On one face of ribonuclease P protein component 4 from Candidatus Woesearchaeota, an arginine extends from a helix beside a patch of nonpolar side chains. This protein is our target, and in the starting design, an 87-residue helical minibinder, two phenylalanines and an aspartate gather around that arginine. All structures and binding effects here are computed, not measured.

Target sequence: MLNKFKVRKEKLKKQARIDISNFMKLAKESFKDDKAKSNRCVRKARRLAMKHNIRLNSSIKKRFCKHCYSYLVPSENLRIRTREGKLVYYCLDCKKYMRFPIKKII

Starting binder: MSEERKKIFEEILEEMKNLSGKEPKELYKIIEKMMKEYIEKGVSLDDLEEAFQEAAFELFDDDFEYGDIILEIIAQLLEKLEKEEKQ

The arginine is target Arg63. Residues belong to the binder unless marked as the target's. Each variant is built on and compared with the template, meaning the best design so far.

## Two acidic side chains

What happens with E54M and D61P? Glu54, in helix 3, rests against target Ser75 near the negative target Glu76, while loop residue Asp61 forms salt bridges with target Lys28 and Arg63.

The pair is predicted to improve binding and enters the template. Met54 still touches target Ser75, and Pro61 lies against target Lys28. Relief of charge repulsion may outweigh the lost bridges, though neither edit is tested alone.

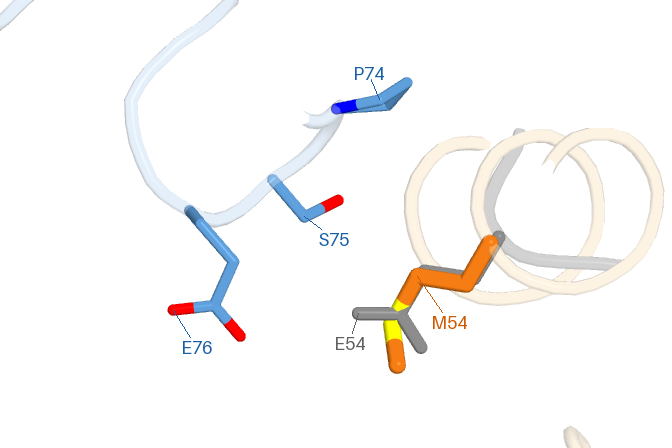
E54M beside target Pro74, Ser75 and Glu76, with the old side chain gray, the new one orange and target residues blue. The close-ups each come from a single predicted structure, whose polar contacts are dashed; the text follows the consensus of the predictions, so the two can differ.

## Helix 2 and a loop

How do K25Y and D62N fare? Lys25, in helix 2, hydrogen-bonds to the backbone of target Ile106, and loop residue Asp62 pairs with the target's own Lys25.

They are predicted to be harmless but no help, so the template stays. Tyr25 only grazes target Ile105, as Asn62 does target Lys25. A new salt bridge from Glu58 to target Lys28 may offset the losses.

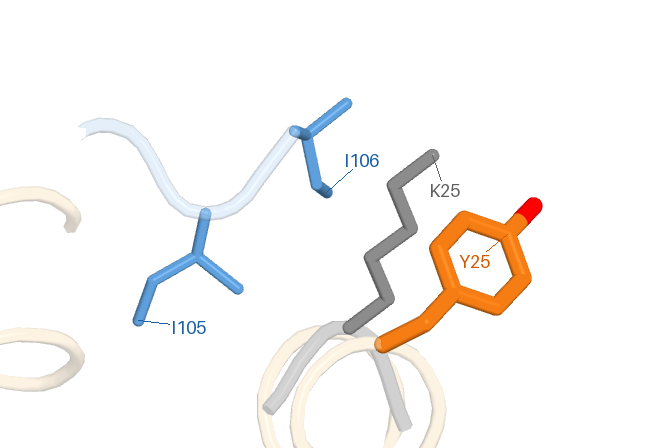
K25Y near target Ile105 and Ile106.

## Around Asp68

What about Y28R, D68N and A75L? Asp68, in helix 4, hydrogen-bonds to target Ser59 and bridges to target Lys62 and Arg63. Tyr28 has no steady contact, and Ala75 brushes target Thr82 and Leu87.

This variant is expected to be a much weaker binder. It cannot be placed on the target with confidence, so its contacts are unknown. Removing an acid from between two positive charges is one plausible cause.

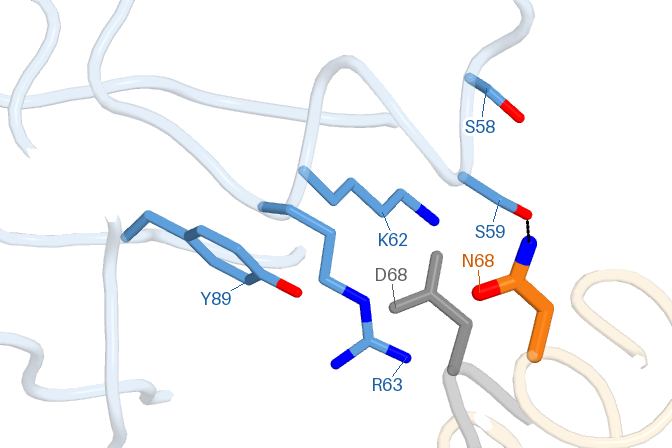
D68N with target Ser59, Lys62 and Arg63.

## Histidine at position 54

Does M54H, replacing the methionine that leans on target Ser75, make a difference?

Predicted affinity is about the same, and the template keeps Met54. His54 makes no lasting contact, which suggests that methionine's packing is dispensable and fits the idea that shedding the negative charge matters more.

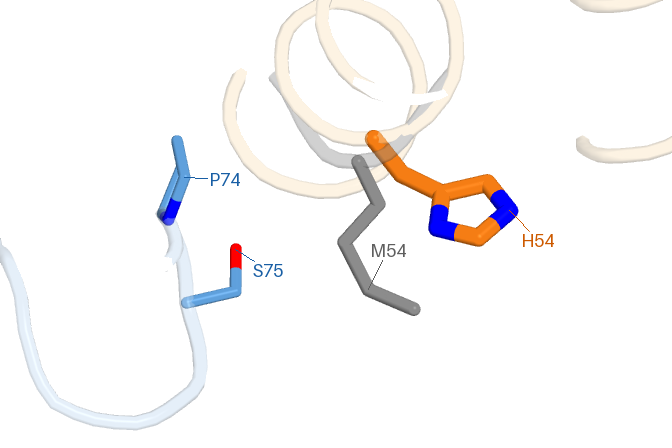
M54H beside target Pro74 and Ser75.

## An amide in helix 4

What does E72N do, given that Glu72 forms a salt bridge with target Lys62?

This single edit is expected to enhance affinity, and it is carried forward. Asn72 sits against target Lys103 and hydrogen-bonds to its backbone, while Glu49 gains hydrogen bonds to target Thr82. A short, neutral amide probably suits this stretch of backbone better than a long acid.

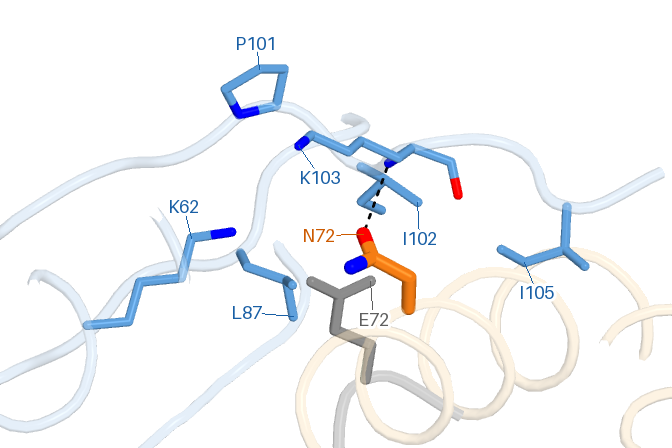
E72N among target Lys62, Ile102 and Lys103.

## A pair of glutamates

How about E50L with E82Q? Glu50, in helix 3, scarcely reaches target Ser75, and Glu82, in helix 4, has no regular partner on the target.

Together they are predicted to be helpful, and both join the template. Leu50 settles against target Ser75 and Gln82 stays out of contact, while Glu49 loses its bonds to target Thr82. Closer packing or reduced negative charge could explain the gain.

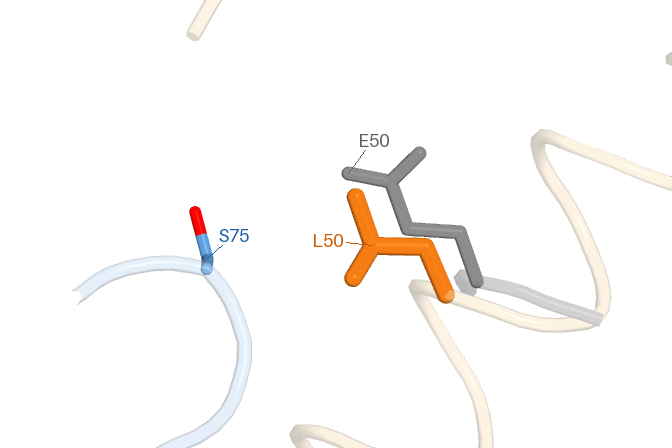
E50L next to target Ser75.

## Two nonpolar positions

What follows from F57L and I73P? Phe57, in helix 3, nestles among target Arg63, Pro74, Leu78 and Ile80, and Ile73, in helix 4, meets target Ile105.

The edits are predicted to impair binding severely, and no reliable bound arrangement emerges. Proline lacks the backbone hydrogen a helix needs, and leucine is smaller than phenylalanine, so either could be responsible.

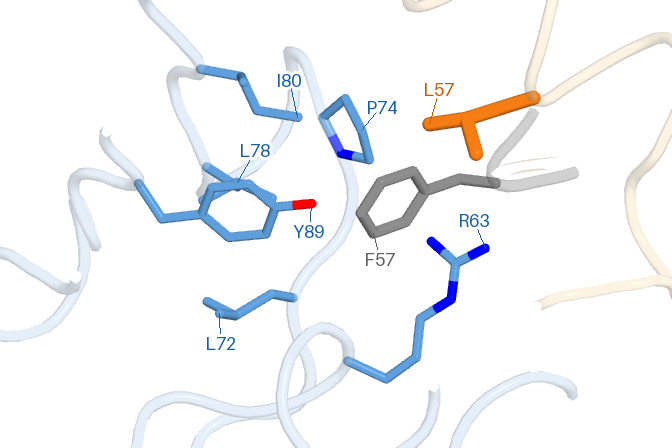
F57L amid target Arg63, Pro74, Leu78 and Ile80.

## Both phenylalanines

What if F57L comes with E49N and F64M instead? Phe57 occupies its nonpolar patch, Glu49 skims the target strand from Ile80 to Thr82, and Phe64, in helix 4, contacts target Met24, Ser59, Ile60 and Arg63.

Again, a far weaker binder is expected. Leu57 misses target Leu78 and Ile80, and Met64 misses target Met24 and Arg63. All three new residues make hydrogen bonds involving backbone, but these apparently cannot replace the broad packing of two rings.

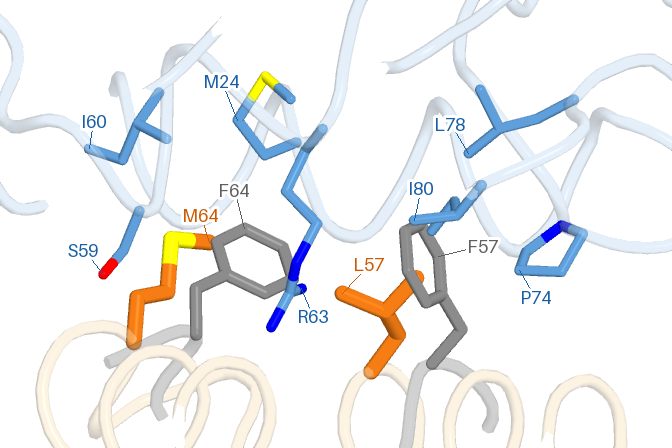
F57L and F64M with target Met24, Ile60, Arg63 and Pro74.

## Two positive charges

How does the interface respond to Q53R and G67K? Gln53, in helix 3, lies against target Ile80 and hydrogen-bonds to its backbone. Gly67, in helix 4, just reaches target Arg63.

The pair is expected to reduce affinity sharply. Arg53 keeps the hydrogen bond but sits near the positive target Arg81, Lys67 finds no partner, and Phe57 loses touch with target Arg63 and Leu78. Added bulk and positive charge probably sit poorly beside these arginines.

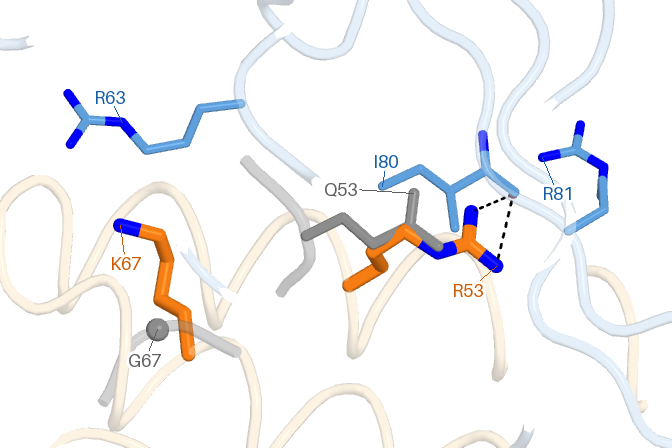
Q53R and G67K near target Arg63, Ile80 and Arg81.

## Shorter side chains

What comes of F57V, E58D and N72A? Phe57 spans the nonpolar patch, the backbone of Glu58 hydrogen-bonds to target Lys28, and Asn72 bonds to the backbone of target Lys103.

This combination is predicted to be very harmful. Asp58 adds a salt bridge to target Lys28, but Val57 falls short of target Leu78 and Ile80, and Ala72 loses the hydrogen bond. Those losses seem to outweigh the new charge pair.

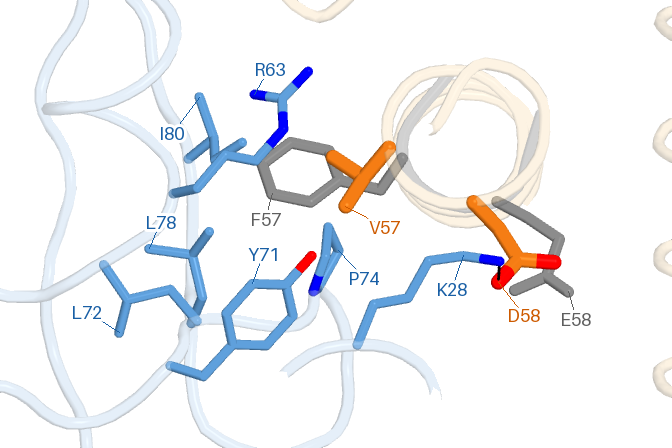
F57V and E58D with target Lys28, Arg63, Leu78 and Ile80.

## Along the target's tail

Do Y28V, Q76Y and E79A change the picture? Tyr28 touches target Ile106 in this template. In helix 4, Gln76 contacts target Lys104 and bonds to the backbone of target Ile105, while Glu79 rests on target Thr82 and bridges to target Lys104.

Predicted affinity drops steeply. Val28 and Tyr76 lie against target Ile105 and Ile106 respectively, and Ala79 loses contact. The missing salt bridge and hydrogen bond are possible causes.

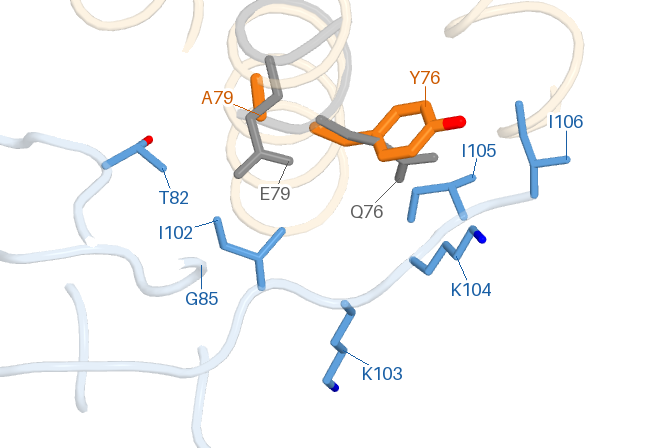
Q76Y and E79A beside target Thr82, Lys104, Ile105 and Ile106.

## Rings on helix 4

What do D68Y, Q76F and E79Y bring? Asp68 engages target Ser59 and Lys62, while Gln76 and Glu79 both meet target Lys104.

They are expected to reduce affinity greatly. Every ring finds a surface: Tyr68 on target Lys62, Phe76 on target Ile102 and Lys104, and Tyr79 on target Glu84 and Gly85. The salt bridges to both lysines are gone, however, suggesting that extra packing is a poor substitute for matched charges here.

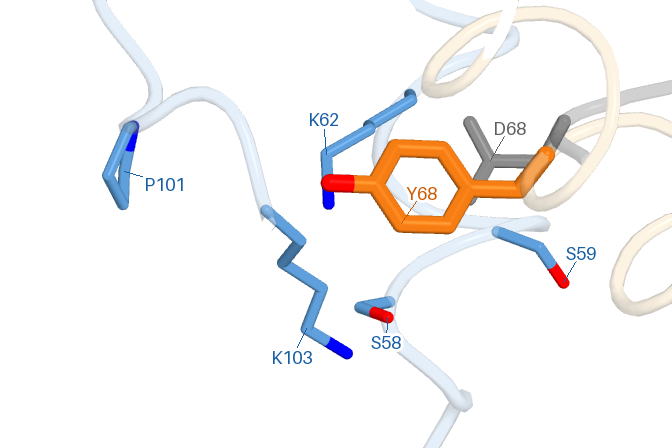
D68Y near target Ser59 and Lys62.

## Methionine at position 57

How does E79Y fare alongside F57M? These replace the acid paired with target Lys104 and the ring lying between target Arg63 and the nonpolar patch.

The result is expected to be a much weaker binder. Met57 reaches target Pro74, Leu78 and Ile80 but not target Arg63, and Tyr79 holds no stable contact. Losing a flat ring against the arginine, the salt bridge, or both may be the reason.

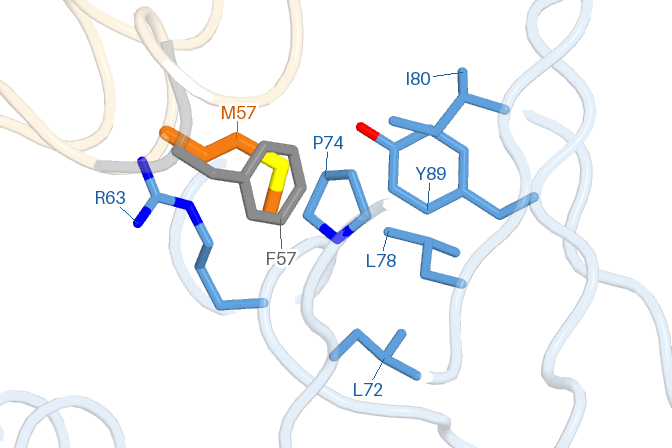
F57M among target Arg63, Pro74, Leu78 and Ile80.

## A different ring

What about F57H, together with Q53N and D62G? Phe57 and Gln53 both touch target Ile80, and Asp62 pairs with target Lys25.

The variant is predicted to impair binding, though less drastically than the earlier Phe57 replacements. His57 stays against target Arg63 and Pro74 and hydrogen-bonds to target Tyr89, but misses target Leu78 and Ile80. Asn53 loses the backbone bond, and Gly62 trades the salt bridge for a hydrogen bond to target Ser21. A polar ring may partly stand in for phenylalanine.

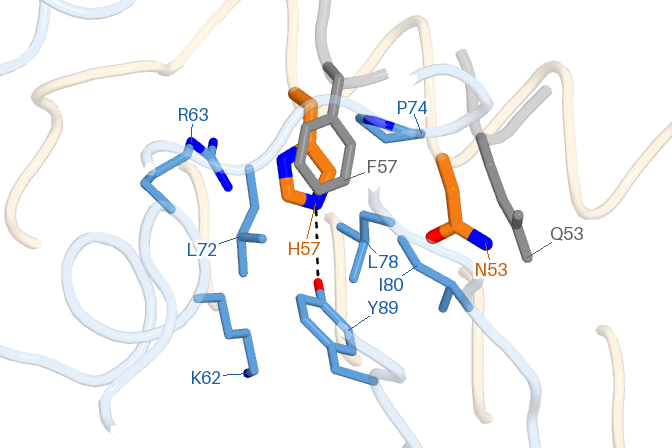
F57H and Q53N with target Arg63, Pro74, Ile80 and Tyr89.

## Leucines and a glycine

Where do E49L, A56G and E79L lead? In helix 3, Glu49 lightly touches the strand around target Arg81, and Ala56 grazes target Arg63. Glu79 bridges to target Lys104.

The set is predicted to be strongly harmful. Both leucines make only glancing contact, Gly56 makes none, and Phe57 slips off target Leu78 and Ile80. Glycine may loosen the helix next to Phe57, compounding the lost salt bridge.

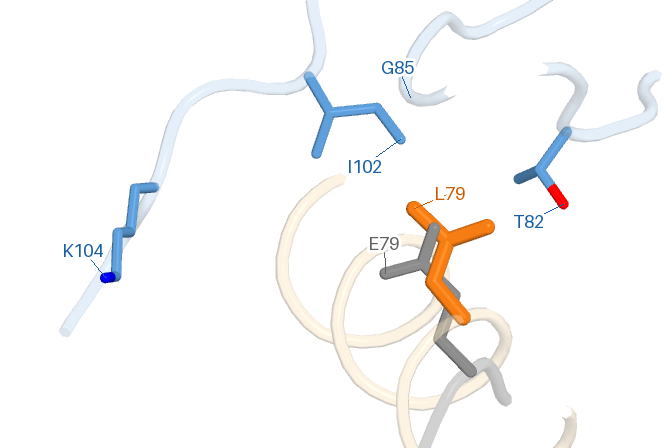
E79L near target Thr82, Gly85, Ile102 and Lys104.

## Two tyrosines

What is the effect of E49Y and F64Y? Glu49 hovers by target Arg81 and Thr82, and Phe64 stretches from target Met24 to target Arg63.

A weaker binder is expected. Tyr49 gains packing against target Arg81 and a hydrogen bond to target Thr82, but Tyr64 loses target Met24. The added hydroxyl at position 64 may be unwelcome in a partly nonpolar spot.

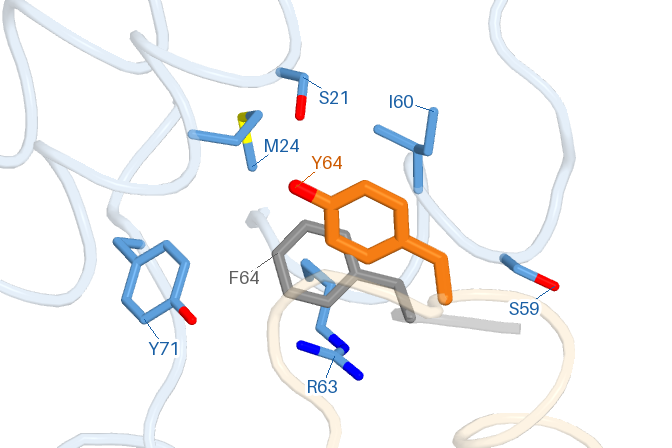
F64Y with target Met24, Ser59, Ile60 and Arg63.

## Several faces of helix 4

How do Y66K, Q76L and L78I fare? Of the old residues, only Gln76 steadily touches the target, at target Lys104 and Ile105.

The trio is predicted to improve binding, and the template takes all three. Leu76 rests against target Ile102, while Lys66 and Ile78 stay out of contact and Glu79 comes away from target Thr82. The nonpolar match is a plausible reason, though the other two edits may act in ways the contacts do not show.

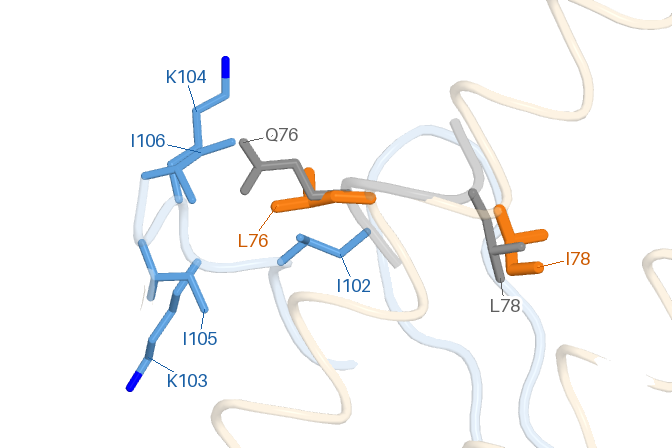
Q76L and L78I with target Ile102, Lys104 and Ile105.

## What this target wants

That last variant is the best overall and is expected to be a far stronger binder than the start. It carries E50L, E54M, D61P, Y66K, E72N, Q76L, L78I and E82Q.

Final binder: MSEERKKIFEEILEEMKNLSGKEPKELYKIIEKMMKEYIEKGVSLDDLELAFQMAAFELFPDDFEKGDIILNIIALLIEKLQKEEKQ

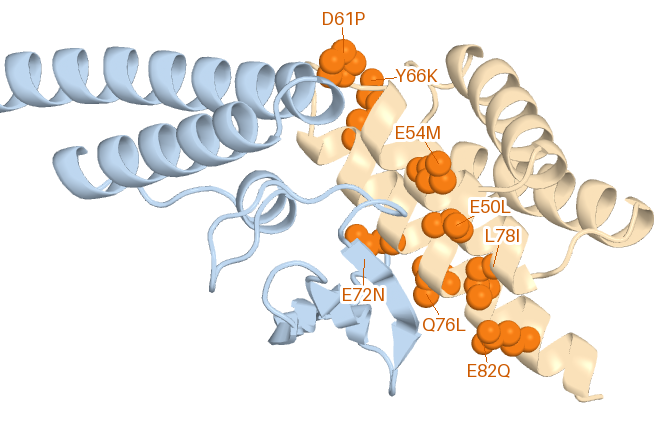
The final complex, with the target pale blue, the binder pale orange and side chains that differ from the start as orange spheres.

The predictions favor phenylalanines at positions 57 and 64, both against target Arg63, with the first reaching target Pro74, Leu78 and Ile80 and the second target Met24 and Ile60. Around them, they favor the amides Gln53 and Asn72 for bonding to the target's backbone, and the acid Asp68 facing target Lys62. At the rim, uncharged residues suit positions 50 and 54 near target Ser75, and leucine suits position 76 beside target Ile102.

The predictions disfavor smaller or more polar replacements for the phenylalanines, positive charges near target Arg63 and Arg81, and new prolines or glycines within the contacting helices. Every variant replacing Glu79 also fares poorly, although that residue has no steady contact in the final model. Most of these lessons come from grouped edits, and only E72N is predicted to help in isolation.